User: Which surface of CsgE, a curli assembly protein, does this nanobody cover?

Target: MLDRTVTRFGKDFVFYYSGYWRDIPATDNITVVIYEQVYPQAGTVLWVEMNDRRIYQTYFGRRYNDVKETAEQAVLQSLTELARIQADRILGEPTEELF

Starting nanobody: QVQLVESGGGLVQAGGSLTLSCVASGRTSSIKVMGWFRQAPGKEREFVAAIIRVGGITNYADSVKGRFTISRDDAKNTVYLQMNSLKPEETAVYYCAARRSLLRYLNPESYDYWGQGTQVTVSS

Here is the predicted structure of the unmutated complex.
């Protein structure tokens, strides 16, 4: 996992995200990168990429107590993408439906 | 506010197979992880397997990888543990557990809800 964040909120997000992600199995072929971009009118945008695919994005407010929950939501989106990657890798042939 | 009821335990010969079930009821929408743990007499409760609701991602203790399979049926709010090639040292009370967070879900102390347990006895 690569940390491209620069703000305090961004570093806290990476800390919580990493804690959630650590116990997720079968991630050896998954590169996670967490980015930030400052916009003068919107503050900071944070997004998460898995294997160069943006799978989660949020805007930072000043509510520090939301960062842990925000990181968990990002991990939930990451798990959805992981499931798609695993399904594709296994070449999961659909069970033939005869009904 | 969440009840977990295990079933399927019993006596089986070494090398045999057994399927455990865990039915969840109540306010299950907050549950992010369902897990199986086991406790042999005089030992600490240990992680066996878990399934994460989002994505259906599964995790196993090294000692059971390749022999045990956890699965979920969302329509029935039921989690299964298929146990194959059972060994006598796997004799224990098996517990179903549920957790509202992804954090430290391998740790039994983090789990919010527990079933009553079901005895599995593997004879040599």
């Amino acid at each position: 996992m690569l940390d491209r964040t620069v703000t305090r909120f961004g570093k806290d997000f990476v800390f919580y995200y990493s804690g959630y992600w650590r116990d997720i199995p079968a991630t050896d072929n998954i590169t996670v990168v967490i980015y930030e971009q400052v916009y003068p009118q919107a503050g900071t945008v944070l997004w998460v990429e898995m294997n160069d695919r943006r799978i989660y994005q949020t805007y930072f407010g000043r509510r520090y107590n939301d960062v842990k929950e925000t990181a968990e939501q990002a991990v939930l989106q990451s798990l959805t993408e992981l499931a798609r990657i695993q399904a594709d890798r296994i070449l999961g042939e659909p069970t033939e439906e005869l009904f | 506010q969440v009840q977990l009821v295990e079933s399927g335990g019993g006596l089986v010969q070494a090398g045999g197979s057994l399927t455990l079930s865990c039915v969840a009821s109540g306010r299950t929408s907050s549950i992010k992880v369902m897990g199986w743990f086991r406790q042999a007499p005089g030992k600490e409760r240990e992680f066996v397997a878990a399934i994460i609701r989002v994505g259906g991602i599964t995790n196993y203790a090294d000692s059971v990888k390749g022999r045990f399979t956890i699965s979920r049926d969302d329509a029935k709010n039921t989690v299964y543990l298929q146990m194959n090639s059972l060994k006598p040292e796997e004799t224990a009370v098996y517990y179903c557990a549920a957790r509202r967070s992804l954090l430290r879900y391998l740790n039994p102390e983090s789990y919010d809800y527990w079933g009553q347990g079901t005895q599995v006895t593997v004879s040599s």

Model: A mostly helical patch: the target's Gly19 to Pro25 on one side, and its Glu72, Val75, Leu76 and Leu79 on the other. Numbering is sequential along each chain, without an antibody scheme. All structures and outcomes here are computed, not measured.

User: Binder Lys32 forms a salt bridge with target Glu72, and Leu103 rests on target Gly19 and Tyr20. Does the Lys32→Asn + Leu103→Val mutant outperform the start?

Model: No, it is predicted to underperform badly, with no reliable binding pose. Valine may be too short for that helix surface, though neither mutation is isolated.

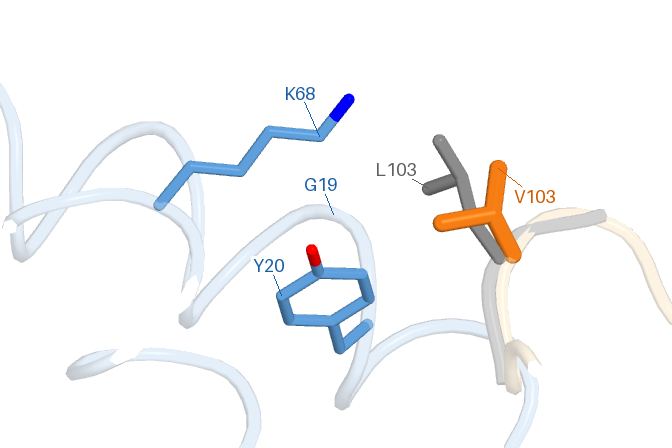
Leu103→Val (old side chain gray, new orange) beside target Gly19, Tyr20 and Lys68 (blue). In every panel, a dashed line is a polar contact in that particular model; only those that persist from model to model count as bonds in the text.

User: Val54 meets target Leu76 and Leu79, while Asn59 hydrogen-bonds to the target's Asp23 backbone. Would Val54→Leu + Asn59→Ser beat the start?

Model: Probably not; it is expected to fall far short, and its placement is uncertain. Leucine may crowd the helix, or serine may not reach the backbone.

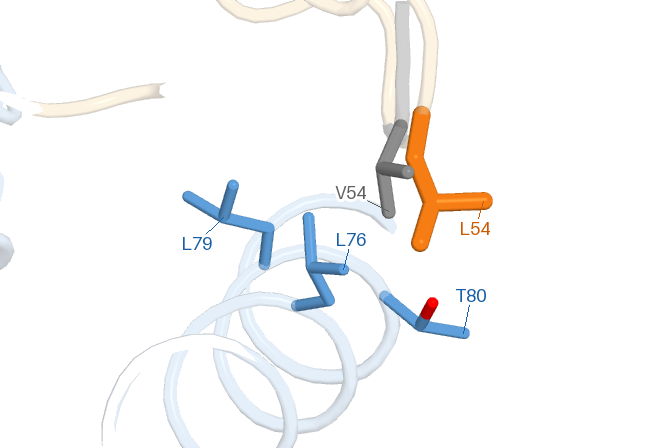
Val54→Leu, overlaid on the earlier pose, near target Leu76, Leu79 and Thr80.

User: Leu102 contacts target Val75 and Leu79, and Tyr105 hydrogen-bonds to the target's Asp23 backbone. Leu102→Ser + Tyr105→Phe: good idea or bad?

Model: Bad idea; predicted binding drops sharply, leaving no convincing complex. Losing a hydrophobic side chain, the tyrosine hydroxyl or both could explain it.

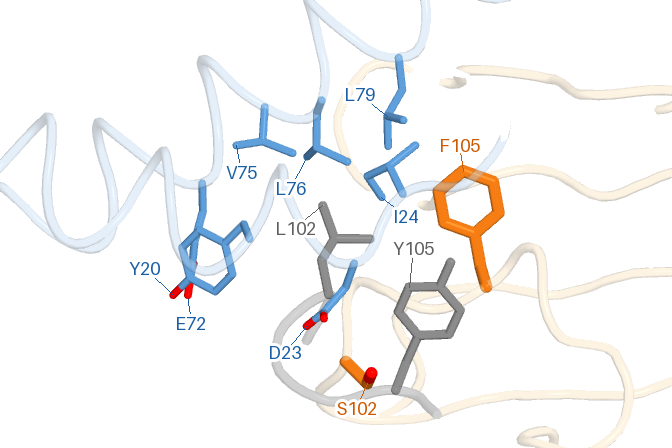
Leu102→Ser + Tyr105→Phe with target Asp23, Val75 and Leu79.

User: Ile52 grazes target Ile24 and Leu79, and Val54 sits on the target's leucine pair. How would you describe the impact of Ile52→Val + Val54→Phe?

Model: Strongly negative, the prediction suggests, with no settled pose. A rigid ring may not fit where valine does.

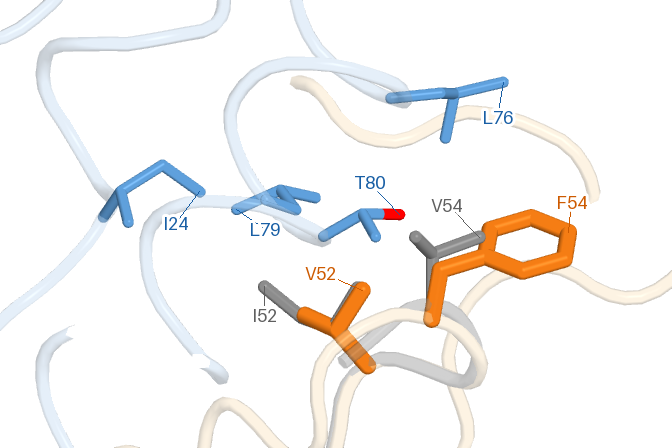
Ile52→Val + Val54→Phe, overlaid on the earlier pose, near target Ile24, Leu76 and Leu79.

User: Ser101 lightly touches target Tyr20 and Glu72, as Ile52 does target Leu79. Does Ile52→Tyr + Ser101→Tyr favour binding?

Model: It heavily disfavours modelled binding. No contacts can be trusted, but these sites may lack room for tyrosine.

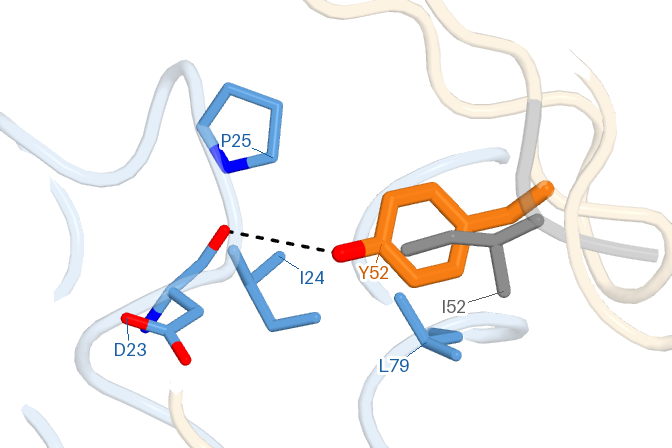
Ile52→Tyr with target Ile24, Pro25 and Leu79.

User: Ser101 brushes target Glu72, and Leu102 covers target Val75 and Leu79. What does Ser101→Arg + Leu102→Ser do to affinity?

Model: It lowers predicted affinity greatly, and no dependable pose emerges. Both mutants with Ser102 fare poorly, suggesting a need for hydrophobic packing, although each carries another mutation.

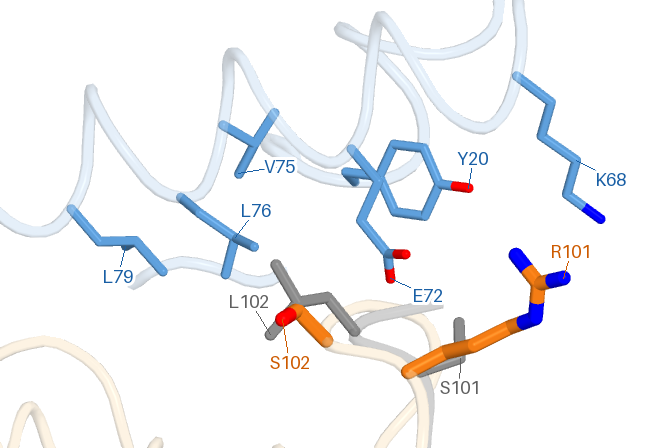
Ser101→Arg + Leu102→Ser, overlaid on the earlier pose, near target Tyr20, Glu72 and Val75.

User: Arg104 skims target Asp23, against which Tyr105 lies. Does Arg104→Pro + Tyr105→Lys outperform the start?

Model: No, it is computed to do far worse, without a clear docking position. Proline may distort the CDR3 loop, and lysine cannot reproduce tyrosine's flat ring.

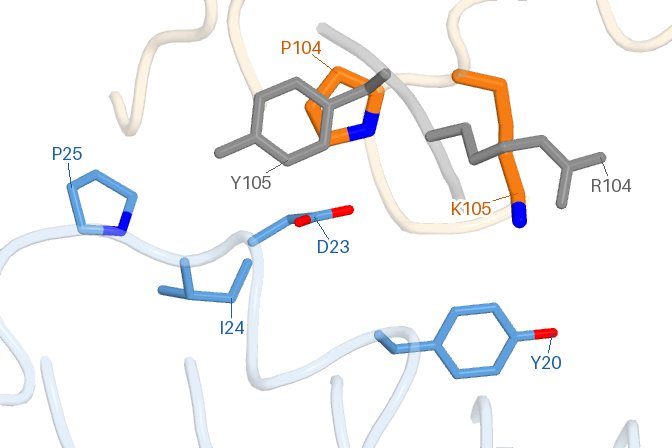
Arg104→Pro + Tyr105→Lys with target Tyr20, Asp23 and Pro25.

User: Leu102 leans on target Val75 and Leu79, and Leu103 on target Gly19 and Tyr20. If built, would Leu102→Ile + Leu103→Trp beat the start?

Model: Most likely, yes, by prediction, making it the best design so far. Trp103 spans target Tyr16, Gly19, Tyr20 and Lys68. Ile102 meets target Tyr20, Glu72, Val75 and Leu76, keeping a backbone hydrogen bond to Glu72. Binder Ser101 now bonds to that glutamate too, while Ile52 and Ile57 settle against target Leu79. The broad indole may help seat the interface, but the mutations share the credit.

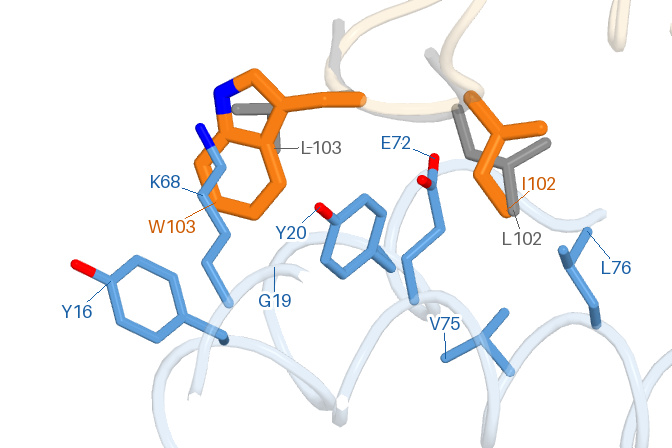
Leu102→Ile + Leu103→Trp with target Tyr16, Tyr20, Lys68 and Glu72.

User: In that design, Ile57 contacts target Pro25, Leu79 and Leu82, and Arg104 lies near the target's like-charged Arg22. Is Ile57→Glu + Arg104→Asn a good idea?

Model: A bad one; expected binding falls steeply and the pose is unresolved. Placing a charge against hydrophobic residues may outweigh any relief from repulsion.

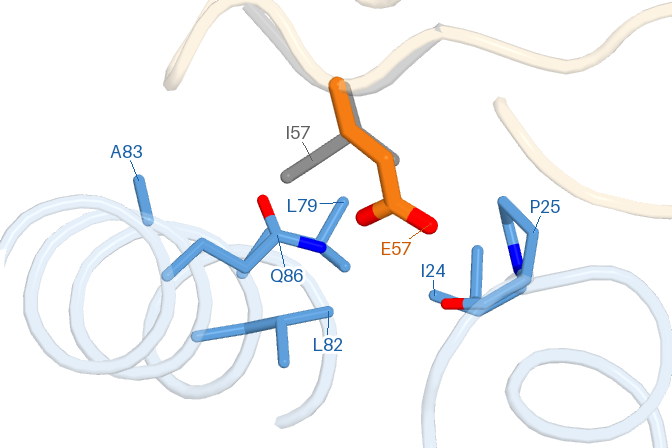
Ile57→Glu, overlaid on the earlier pose, near target Pro25, Leu79 and Leu82.

User: Trp103 covers the patch around target Tyr20, and Leu106 touches target Asp23. What is the impact of Trp103→Val + Leu106→Lys?

Model: Very negative in the prediction, with no credible pose. Lysine might suit an aspartate, but probably cannot offset losing the indole.

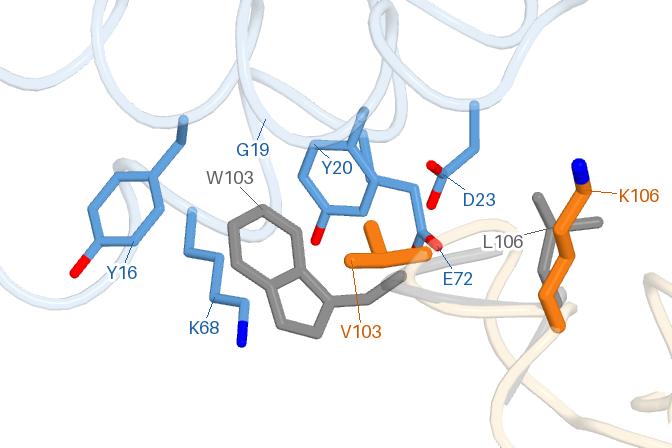
Trp103→Val + Leu106→Lys, overlaid on the earlier pose, near target Tyr16, Tyr20 and Asp23.

User: Gly55 just reaches target Leu79 and Ala83, and Ser101 hydrogen-bonds to target Glu72. Does Gly55→Asn + Ser101→Ala favour binding or disfavour it?

Model: It is predicted to disfavour it strongly, leaving the contacts uncertain. Alanine lacks the bonding hydroxyl, and asparagine may be too large beside the helix.

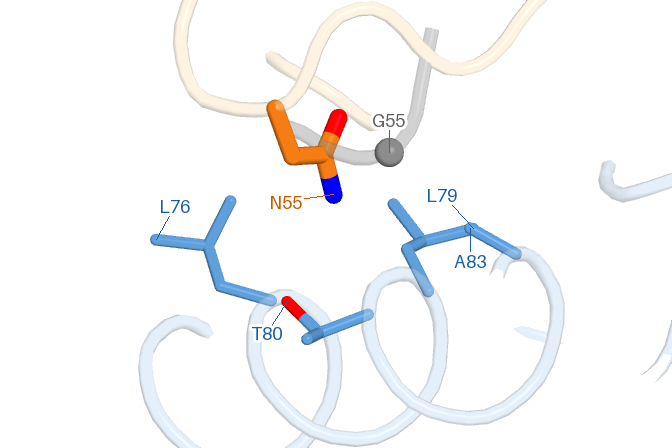
Gly55→Asn with target Leu79, Thr80 and Ala83.

User: Lys32 now rests against target Glu72 and Leu76, while Gly55 grazes target Leu79 and Ala83. What does Lys32→Ser + Gly55→Ala do to affinity?

Model: It raises predicted affinity, so both mutations are kept. Ser32 makes no lasting contact, Ala55 only brushes target Leu79, Thr80 and Ala83, and Ile102 loses its packing against target Val75 and Leu76. These contacts do not explain the gain.

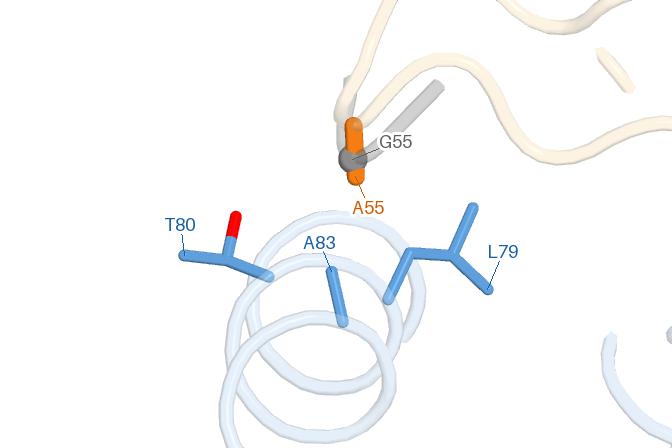
Gly55→Ala with target Leu79, Thr80 and Ala83.

User: Asn59 engages target Asp23 and Pro25, and Trp103 the patch around target Tyr20. Does Asn59→Tyr + Trp103→Leu outperform the best design so far?

Model: No, modelled binding is far weaker, with no reliable placement. Tyrosine may disrupt the hydrogen bond to the target backbone, and leucine offers less surface than tryptophan.

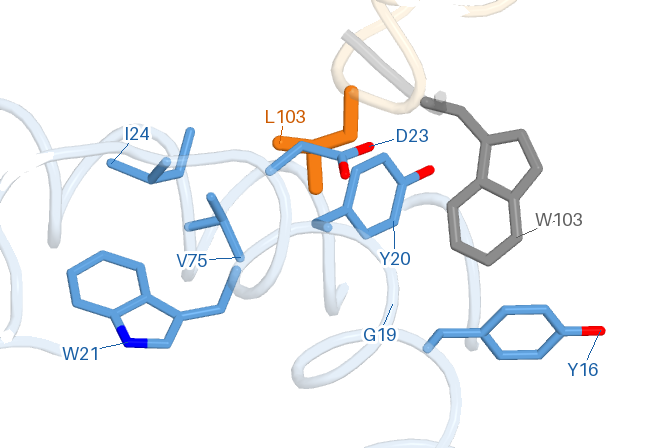
Trp103→Leu, overlaid on the earlier pose, near target Tyr16, Gly19 and Tyr20.

User: Ile57 lies against target Pro25 and Leu79, while binder Arg100 has no consistent contact. Would Ile57→Thr + Arg100→Lys beat the best design so far?

Model: Most likely, yes; computed binding improves and both carry forward. Thr57 retains only target Leu79, and Lys100 finds no steady partner. Threonine keeps isoleucine's branched shape with more polarity, but the contacts leave the improvement unexplained.

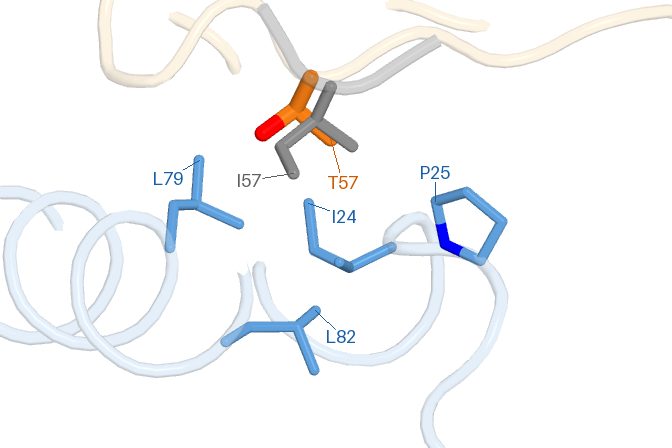
Ile57→Thr with target Pro25, Leu79 and Leu82.

User: With Thr57 on target Leu79 and Leu106 on target Asp23, is Thr57→Ser + Leu106→Ile a good idea or bad?

Model: Bad idea; predicted binding drops. Ile106 still meets target Asp23 and Tyr105 gains target Ile24, but Ser57 hardly reaches target Leu79. Threonine's methyl group may therefore matter.

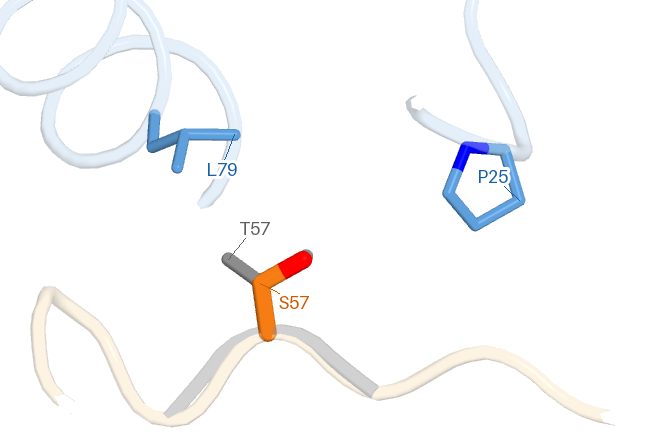
Thr57→Ser with target Pro25 and Leu79.

User: Trp103 spans target Tyr16, Gly19, Tyr20 and Lys68, and Arg104 remains near target Arg22. How would you describe Trp103→Asp + Arg104→His?

Model: Severely negative for expected binding, with no trustworthy pose. A small, charged aspartate is probably a poor substitute on this aromatic surface, despite the nearby lysine.

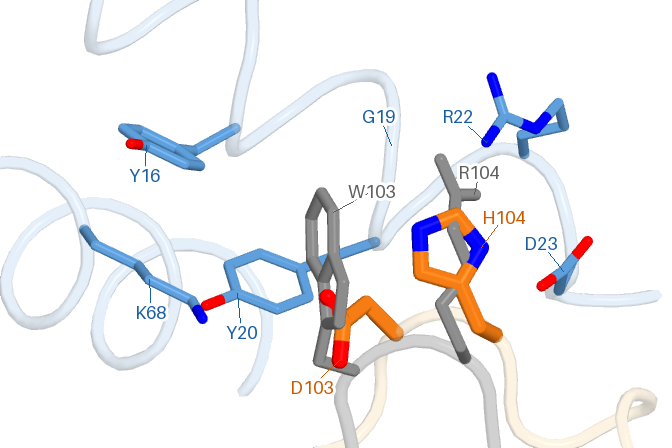
Trp103→Asp + Arg104→His with target Tyr16, Tyr20, Arg22 and Lys68.

User: Ala55 skims target Leu79, Thr80 and Ala83, and Ser101 bonds to target Glu72. Does Ala55→Ile + Ser101→Glu favour binding?

Model: It greatly disfavours predicted binding, and no firm pose remains. The two glutamates may repel each other, and isoleucine may crowd the helix.

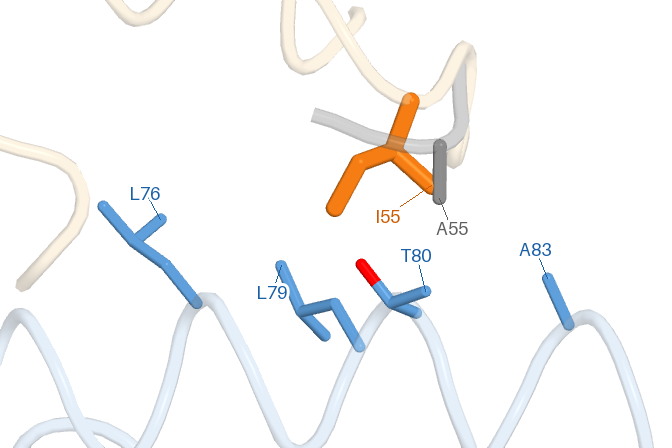
Ala55→Ile, overlaid on the earlier pose, near target Leu79, Thr80 and Ala83.

User: Which design comes out best overall?

Model: The one carrying Lys32→Ser + Gly55→Ala + Ile57→Thr + Arg100→Lys + Leu102→Ile + Leu103→Trp. It is predicted to bind far better than the start, with a confidently modelled interface.

Its sequence: QVQLVESGGGLVQAGGSLTLSCVASGRTSSISVMGWFRQAPGKEREFVAAIIRVAGTTNYADSVKGRFTISRDDAKNTVYLQMNSLKPEETAVYYCAARKSIWRYLNPESYDYWGQGTQVTVSS

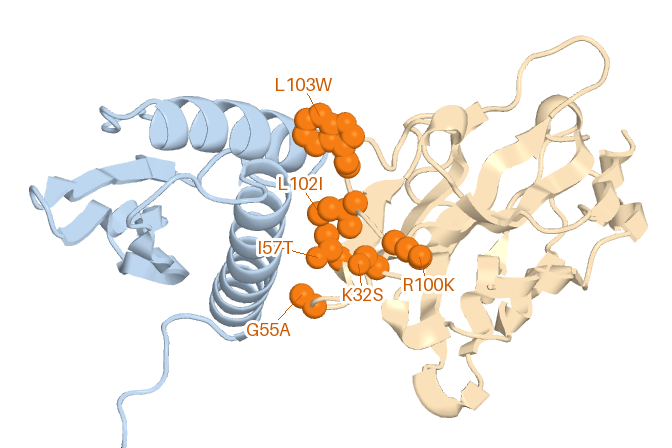
The final complex, with the target pale blue, the binder pale orange and mutated side chains as orange spheres.

User: What does this target want from a binder?

Model: In CDR3, the predictions favour tryptophan at 103 across target Tyr16, Gly19, Tyr20 and Lys68, hydrophobic isoleucine at 102, and a small serine at 101 to hydrogen-bond with target Glu72. Binder Asn59 and Tyr105 bond to the target's Asp23 backbone, with binder Leu106 packed alongside. In CDR2, they favour compact, branched Ile52, Val54 and Thr57 over target Leu76 and Leu79, with a small residue at binder position 55.

They argue against giving the binder smaller side chains at 103, serine at 102, extra bulk at 52, 54 or 101, residues larger than alanine at 55, or glutamate at 57 or 101. Every mutant pairs two mutations, so each single-position preference remains an inference.